The target is a polymerase nucleotidyl transferase domain-containing protein from Bacteroidota: MLSKPEILNKLKSCKTELLKFGVTKIGLFGSMKRGDSNVKSDIDILIDFDSENETYDNYINTCFFLESLFKNTKLDIVSVNGLSPFIGLYIIKEVEYA

The starting binder is an antibody Fv: VH: QVQLVQSGAEVKKPGSSVKVSCKASGYTFSDDAVSWVRQAPGQGLEYLGIIQPLFDSINYNEKFKGRVTITADKSTSTAYMELSSLRSEDTAVYYCAREYYDDEEGSLTIAVWGQGTMVTVSS VL: DVVMTQSPLSLPVTLGQPASISCRSSQSVVDEFGKNRLYWFQQRPGQSPRRLIYEASNRSSGVPDRFSGSGSGTDFTLKISRVEAEDVGVYYCMQQNDDSVTFGQGTKLEIK

Structure prediction before any mutation:
């Protein structure tokens, strides 16, 4: 099971590649960030795109890239513009950016 | 101090539309959500929808069949709710409310309400 | 589609006596963060609603300690240990998940 520092370091190491998809921010939230995770917990990742590159193709390519980076771990990848108006503030307050 | 001040009472005919304003002060408007709730005379509270300007996200109660439109103007710190194709059963007090994240509570909830706007729909 | 059901709908109480209001949801109100997204509001006659309880059991700032909330999952209770004249009004439970907001029908508290 990856630790929070290990996850954040992996995300930080790929920021140049993610910029090719227009991703300007990437961060960790959820149980892996809070420290109440178990071996079956998802890695919850928040991404933000620059406005000109917020496309379905760029979102999907980012997902494929991150899934290849975190083999055998289930990812939940959410963009800022996809945040729920009900719970989005919890995520923003919790997220730790790489 | 946080305040939500709504536009004045309106009398409307069936089939018309109404647009209620909700001007916010005392907090950073774009950081928090504005919800809309109505209450028909002698009845309970009914949720209409929410806008979160920080994420540009909106959710509507499906029961209104696309008749409700919620918007926000960040430059004037004002939220709006428009209800179209008015019916007599739309007669109600319409409330706006601020939903915010309180760091001490660790909670997001409806905590500050406007004074209400009476909308009367009669022929 | 979460349905919130309150009981009783009318609650006459003698001053100084306890009052209890039940709220049941048609499905769990626990969110992805493990929180019970259940809230209690008080609406005095002619006023806007006021939040009393957040996340099932936490008292809002400025709410007297005679108000308490309990429960989890689908079954919740608001209690007033000693009813005072200022407690007259309608009490609503509310759930807010990541898809919807739903109110209970309301419980009208009266002094008999």
């Amino acid at each position: 099971m990856l630790s929070k520092p290990e996850i954040l370091n992996k995300l930080k190491s790929c920021k140049t590649e993610l910029l090719k998809f227009g991703v300007t921010k990437i961060g960790l939230f959820g149980s892996m960030k809070r420290g109440d995770s178990n071996v079956k917990s998802d890695i919850d990742i928040l991404i933000d795109f620059d406005s000109e590159n917020e496309t379905y193709d760029n979102y999907i390519n980012t997902c494929f890239f991150l899934e290849s980076l975190f083999k055998n771990t289930k990812l939940d990848i959410v963009s800022v513009n996809g945040l729920s108006p009900f719970i989005g503030l919890y995520i923003i307050k919790e997220v730790e950016y790489a | 101090q946080v305040q939500l001040v709504q536009s004045g009472a309106e009398v409307k005919k069936p089939g018309s539309s109404v647009k209620v304003s909700c001007k916010a002060s005392g907090y950073t408007f774009s950081d928090d959500a504005v919800s809309w709730v109505r209450q028909a005379p002698g009845q309970g509270l009914e949720y209409l929808g929410i806008i979160q300007p920080l994420f540009d996200s909106i959710n509507y109660n499906e029961k209104f069949k696309g008749r409700v439109t919620i918007t926000a103007d960040k430059s004037t710190s004002t939220a709006y709710m428009e209800l179209s194709s008015l019916r007599s059963e739309d007669t109600a007090v319409y409330y706006c409310a601020r939903e915010y994240y309180d760091d001490e509570e660790g909670s997001l909830t409806i905590a500050v309400w406007g004074q209400g706007t009476m909308v009367t729909v009669s022929s | 589609d979460v349905v919130m059901t309150q009981s009783p709908l009318s609650l006459p109480v003698t001053l100084g006596q306890p009052a209890s209001i039940s709220c049941r949801s048609s499905q769990s109100v626990v969110d992805e963060f493990g929180k019970n997204r259940l809230y209690w509001f008080q609406q005095r006659p002619g006023q806007s609603p006021r939040r009393l309880i957040y996340e099932a059991s936490n008292r809002s700032s400025g709410v007297p300690d005679r108000f308490s909330g309990s429960g989890s999952g689908t079954d919740f209770t608001l209690k007033i240990s000693r009813v005072e004249a200022e407690d007259v009004g309608v009490y609503y439970c509310m759930q807010q998940n990541d898809d919807s907001v739903t109110f209970g029908q309301g419980t009208k508290l009266e002094i008999k």

The site centres on a helical, largely hydrophobic stretch of the target, from Pro85 to Lys93. Initially, heavy-chain CDR-H2 lies against target Pro85 and Ile92, CDR-H3 reaches Leu89, Tyr90 and Lys93, and both chains meet Phe86. Numbering is sequential along each chain. All structures and outcomes here come from a structure prediction model, so real binding may differ.

## Heavy-chain 99

What does heavy-chain Glu99Ile do in CDR-H3? It is predicted to be advantageous and joins the parent sequence. Glutamate has no stable partner on the target, whereas isoleucine rests against Leu89, a nonpolar surface that probably prefers hydrocarbon to charge.

Nearby, heavy-chain Ala33 and Gln52 gain contact with target Leu89 as heavy-chain Phe55 loses it, and heavy-chain Leu54 reaches target Ile92. The gain comes despite the loss of hydrogen bonds to target Tyr90.

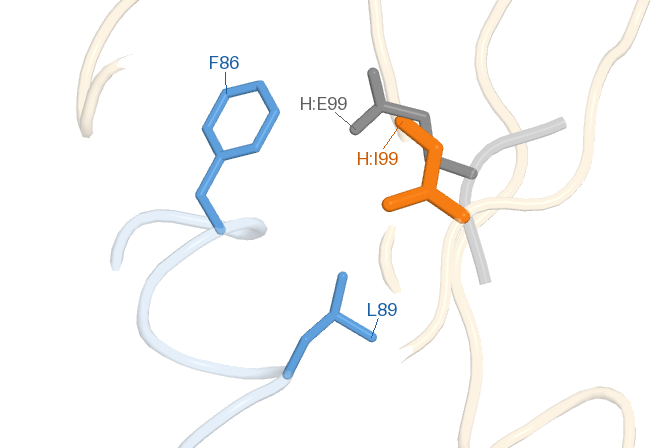
Heavy-chain Glu99Ile, with the old side chain gray, the new one orange, and target Phe86 and Leu89 blue. These views use one predicted model apiece and draw its polar contacts as dashes; a bond that most other predictions lack is treated as absent in the text.

## Heavy-chain 33 and 59

How do heavy-chain Ala33Gly in CDR-H1 and Asn59Leu in CDR-H2 fare together? The mutant is a better predicted binder, and both mutations are kept. Glycine gives up most of alanine's contact with target Leu89. Leucine meets target Pro85 and Phe86 as asparagine does, perhaps matching their nonpolar rings better. Heavy-chain Phe55 also picks up target Leu46, and heavy-chain Ile99 picks up target Phe86. Neither mutation can be credited alone.

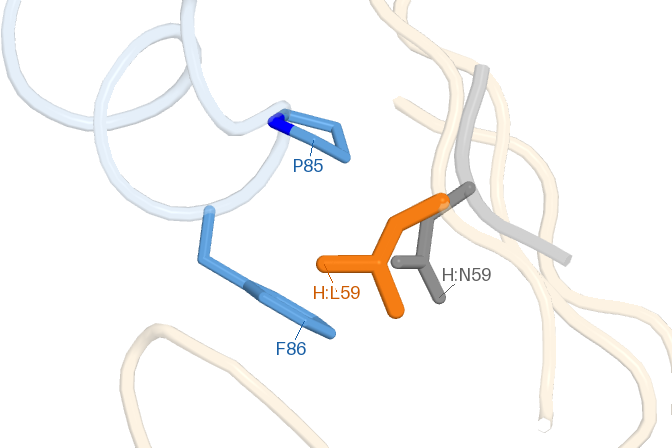
Heavy-chain Asn59Leu beside target Pro85 and Phe86.

## Light-chain 96

Does light-chain Gln96Leu in CDR-L3 make a difference? It is predicted to be tolerated without benefit, so glutamine stays. Glutamine lies against target Phe86, which leucine only grazes. Added hydrophobicity may offer little when the side chain makes less contact.

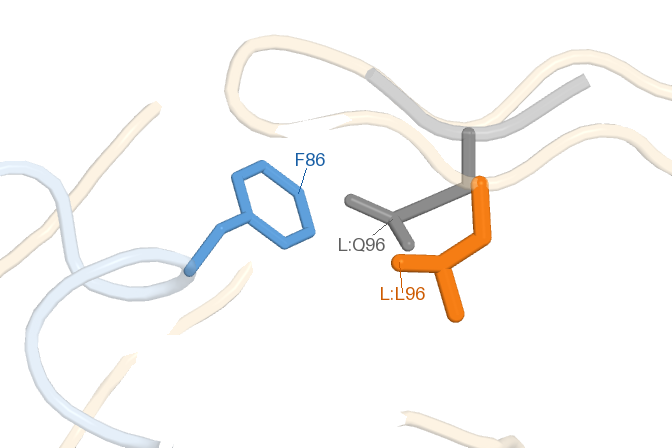
Light-chain Gln96Leu with target Phe86.

## Heavy-chain 101

What follows from heavy-chain Tyr101Arg in CDR-H3? Predicted binding is about the same, and the parent sequence stands. Arginine preserves tyrosine's contacts with target Tyr90 and Lys93, adding a hydrogen bond to the Tyr90 backbone and a salt bridge to Glu94. Heavy-chain Asp103 also pairs with target Lys93. The cost of taking these charges out of water may cancel their benefit.

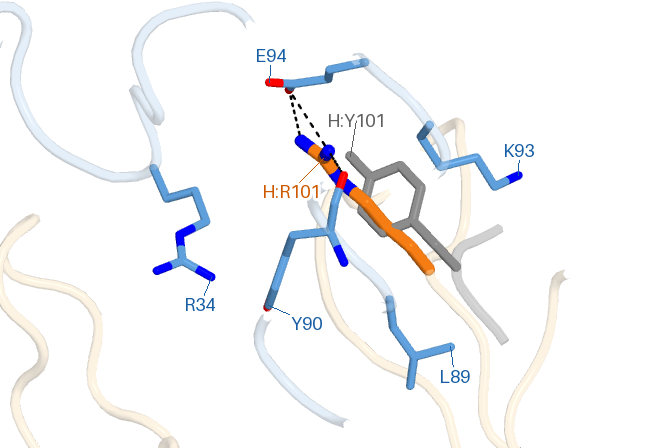
Heavy-chain Tyr101Arg near target Tyr90, Lys93 and Glu94.

## Heavy-chain 55 and 99

What if heavy-chain Phe55Leu in CDR-H2 accompanies Ile99Trp in CDR-H3? The pair is predicted to be damaging and is dropped. Leucine keeps phenylalanine's contacts with target Val80, Gly88 and Ile92 but misses Leu46 and Leu83. Tryptophan retains target Phe86 but loses Leu89. Both positions give up hydrophobic packing, and either could be responsible.

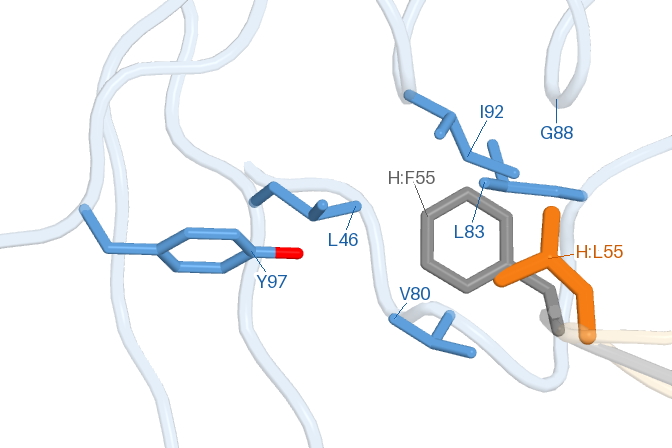
Heavy-chain Phe55Leu among target Leu46, Val80, Leu83, Gly88 and Ile92.

## Light-chain 98

How does the longer acid of light-chain Asp98Glu fare in CDR-L3? The mutation is predicted to be neutral and is not adopted. Contact with target Ile87 disappears, but the hydrogen bond to target Ser84 survives. That bond uses the binder's backbone, which may explain the indifference to side-chain length.

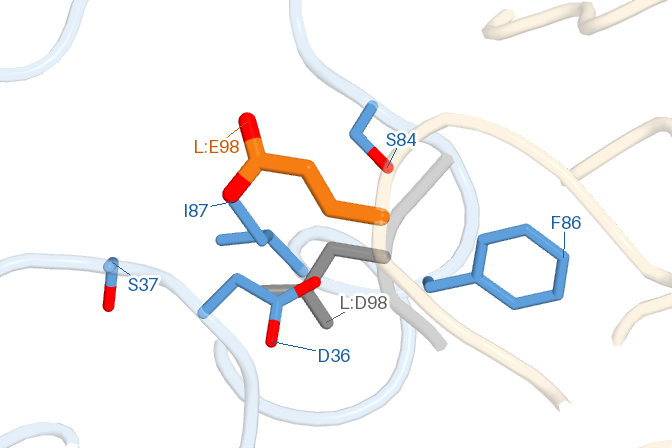
Light-chain Asp98Glu near target Ser84, Phe86 and Ile87.

## Heavy-chain 55 and 58

What do heavy-chain Phe55Gln and Ile58Phe do in CDR-H2? They give a poorer predicted binder, and neither is kept. Glutamine hydrogen-bonds to the backbone of target Val80 and Leu83 and still touches Val80 and Ile92, but phenylalanine's packing against Leu46, Leu83 and Gly88 is gone. Heavy-chain Asp31 and Gln52 also lose target Ile92.

Either residue at heavy-chain 58 merely brushes target Pro85. Losing the ring at 55 therefore seems the likelier cause, although this mutant does not isolate it.

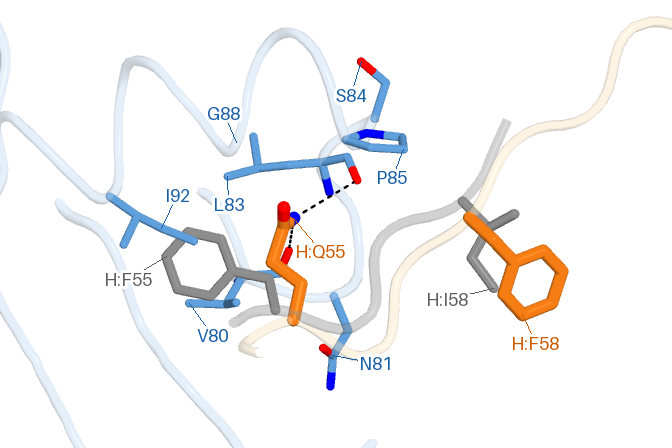
Heavy-chain Phe55Gln and Ile58Phe with target Val80, Leu83, Pro85 and Ile92.

## Heavy-chain 57

What comes of heavy-chain Ser57Leu in CDR-H2? This mutant is a better predicted binder and becomes the parent sequence. Serine touches target Pro85 and hydrogen-bonds to the Leu83 backbone, while leucine packs against both residues. Covering this nonpolar patch apparently outweighs losing the hydrogen bond, along with heavy-chain Phe55's contacts with target Leu46 and Gly88.

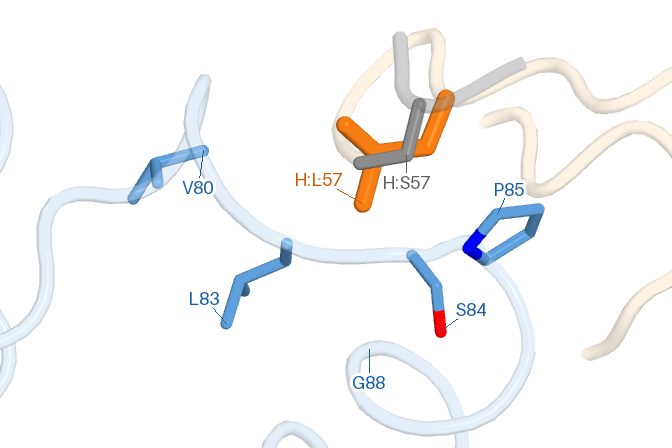
Heavy-chain Ser57Leu beside target Leu83, Ser84 and Pro85.

## Heavy-chain 58

Does shortening a CDR-H2 side chain with heavy-chain Ile58Ala matter? It is predicted to be tolerated, with no gain, and isoleucine remains. Both residues only skim target Pro85, so there is probably little to lose. New contacts from heavy-chain Phe55 to target Gly88 and heavy-chain Leu108 to target Tyr90 bring no evident advantage.

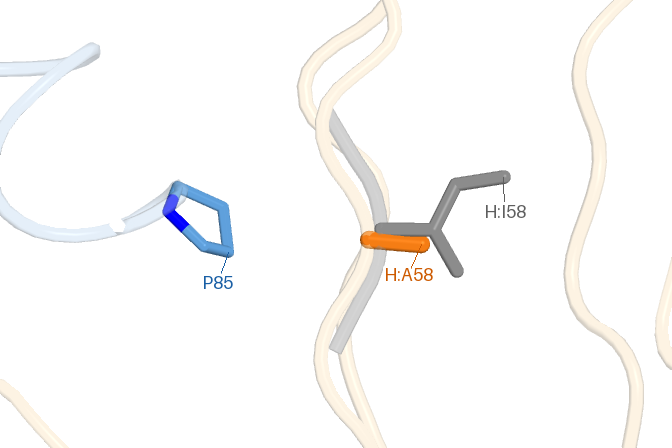
Heavy-chain Ile58Ala with target Pro85.

## Heavy-chain 99 again

How does CDR-H3 respond to heavy-chain Ile99Tyr? The result is a poorer predicted binder, so isoleucine stays. Both side chains touch target Phe86 and Leu89, leaving the decline unexplained by contacts alone. A bulky ring may fit less comfortably here, which would also agree with the tryptophan-containing mutant.

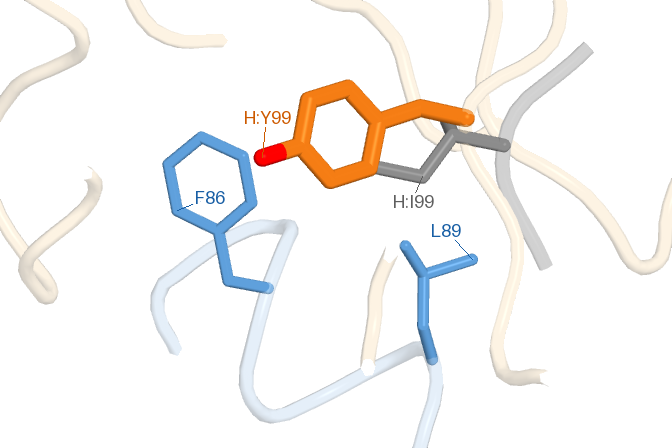
Heavy-chain Ile99Tyr beside target Phe86 and Leu89.

## Heavy-chain 32

What is the effect of heavy-chain Asp32Trp in CDR-H1? It is predicted to be severely damaging and is discarded. Aspartate lightly touches target Leu89 and Lys93, tryptophan only grazes Leu89, and neighbouring heavy-chain Asp31 loses target Ile92. These modest changes do not account for so large a decline, though the large ring might disturb the loop.

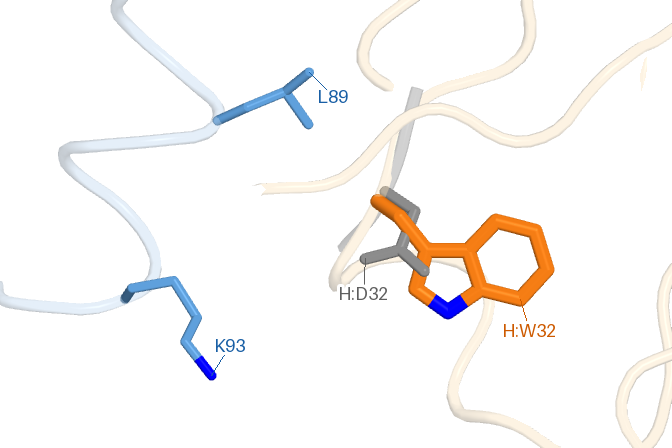
Heavy-chain Asp32Trp near target Leu89 and Lys93.

## Heavy-chain 57 again

Does swapping isomers with heavy-chain Leu57Ile change anything? It is predicted to be damaging, and leucine is retained. Both contact target Leu83 and Pro85, so the partners offer no explanation. Isoleucine branches closer to the backbone, a shape that may suit this part of CDR-H2 less well.

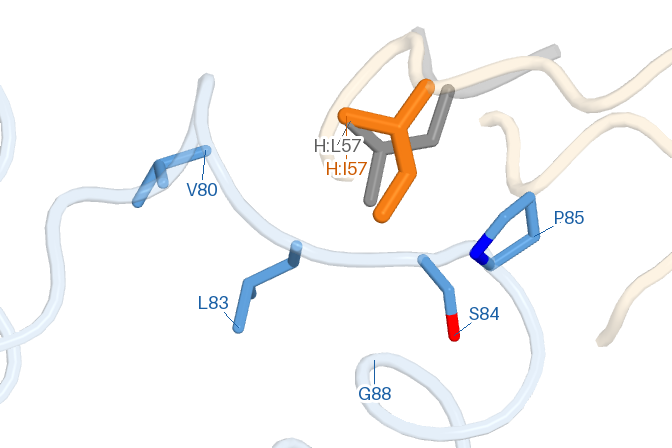
Heavy-chain Leu57Ile beside target Leu83, Ser84 and Pro85.

## Heavy-chain 57 and light-chain 32

What happens with heavy-chain Leu57Gly plus light-chain Glu32Asp in CDR-L1? The mutant is a far poorer predicted binder and is set aside. Glycine loses target Leu83 and scarcely reaches Pro85, while aspartate loses glutamate's faint contact with target Lys40.

The antibody also shifts. Heavy-chain Gln52 now hydrogen-bonds to the target Pro85 backbone, and heavy-chain Phe55 meets target Ser84 and Pro85, but some packing on target Ile92 and Phe86 is lost. Removing leucine plausibly drives this, although the two effects are not separated.

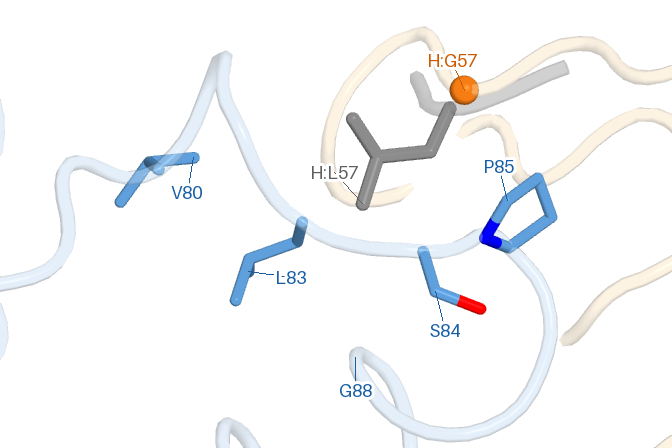
Heavy-chain Leu57Gly beside target Leu83, Ser84 and Pro85.

## Light-chain 32

What does removing a CDR-L1 charge with light-chain Glu32Gln do? Predicted binding hardly moves, and the parent sequence is unchanged. Glutamine makes no lasting target contact, suggesting that glutamate's glancing approach to target Lys40 contributes little.

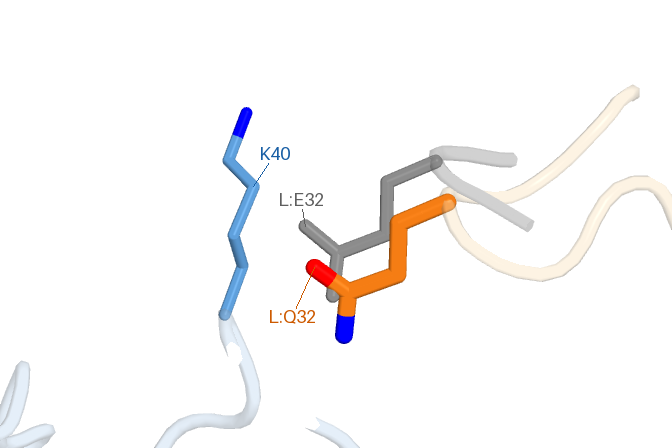
Light-chain Glu32Gln with target Lys40.

## Heavy-chain 103

How does heavy-chain Asp103Phe fare in CDR-H3? It is predicted to be tolerated but no better, and is not carried forward. Aspartate just reaches target Lys93, whereas phenylalanine finds no consistent partner. Heavy-chain Asp32 gains a salt bridge to that lysine, possibly compensating.

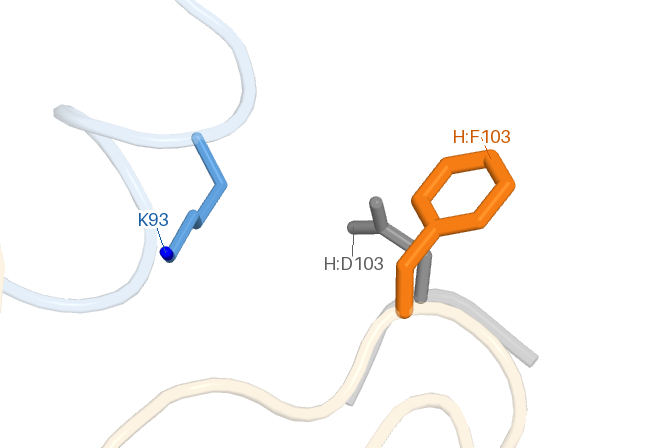
Heavy-chain Asp103Phe with target Lys93.

## What the predictions favor

The best design carries heavy-chain Ala33Gly, Ser57Leu, Asn59Leu and Glu99Ile: VH: QVQLVQSGAEVKKPGSSVKVSCKASGYTFSDDGVSWVRQAPGQGLEYLGIIQPLFDLILYNEKFKGRVTITADKSTSTAYMELSSLRSEDTAVYYCARIYYDDEEGSLTIAVWGQGTMVTVSS VL: DVVMTQSPLSLPVTLGQPASISCRSSQSVVDEFGKNRLYWFQQRPGQSPRRLIYEASNRSSGVPDRFSGSGSGTDFTLKISRVEAEDVGVYYCMQQNDDSVTFGQGTKLEIK

It is a far better predicted binder than the starting antibody, although confidence in its modelled interface is moderate.

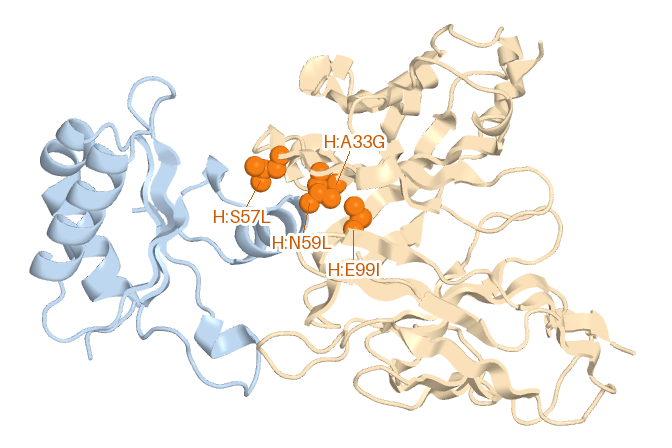
The final complex, with the target pale blue, the binder pale orange and the side chains that differ from the start as orange spheres.

The predictions favor well-fitted hydrophobic side chains over the target's nonpolar patch. On the heavy chain, that means Ile99 against target Phe86 and Leu89, Leu57 against target Leu83 and Pro85, and probably Phe55 against target Val80, Leu83 and Ile92. Heavy-chain Gly33 and Leu59 are supported only as a pair. Heavy-chain Tyr47, Ile50 and Leu108 join light-chain Gln96 and Val101 around target Phe86, while the backbone of light-chain Asp98 bonds to target Ser84.

The predictions argue against large rings at heavy-chain 32 and 99 and isoleucine at 57. With less certainty, because they come in paired mutants, glycine at 57 and leucine or glutamine at 55 are also disfavored. Extra salt bridges at the edge of the site bring no predicted gain, so side-chain shape over the hydrophobic patch appears to matter more.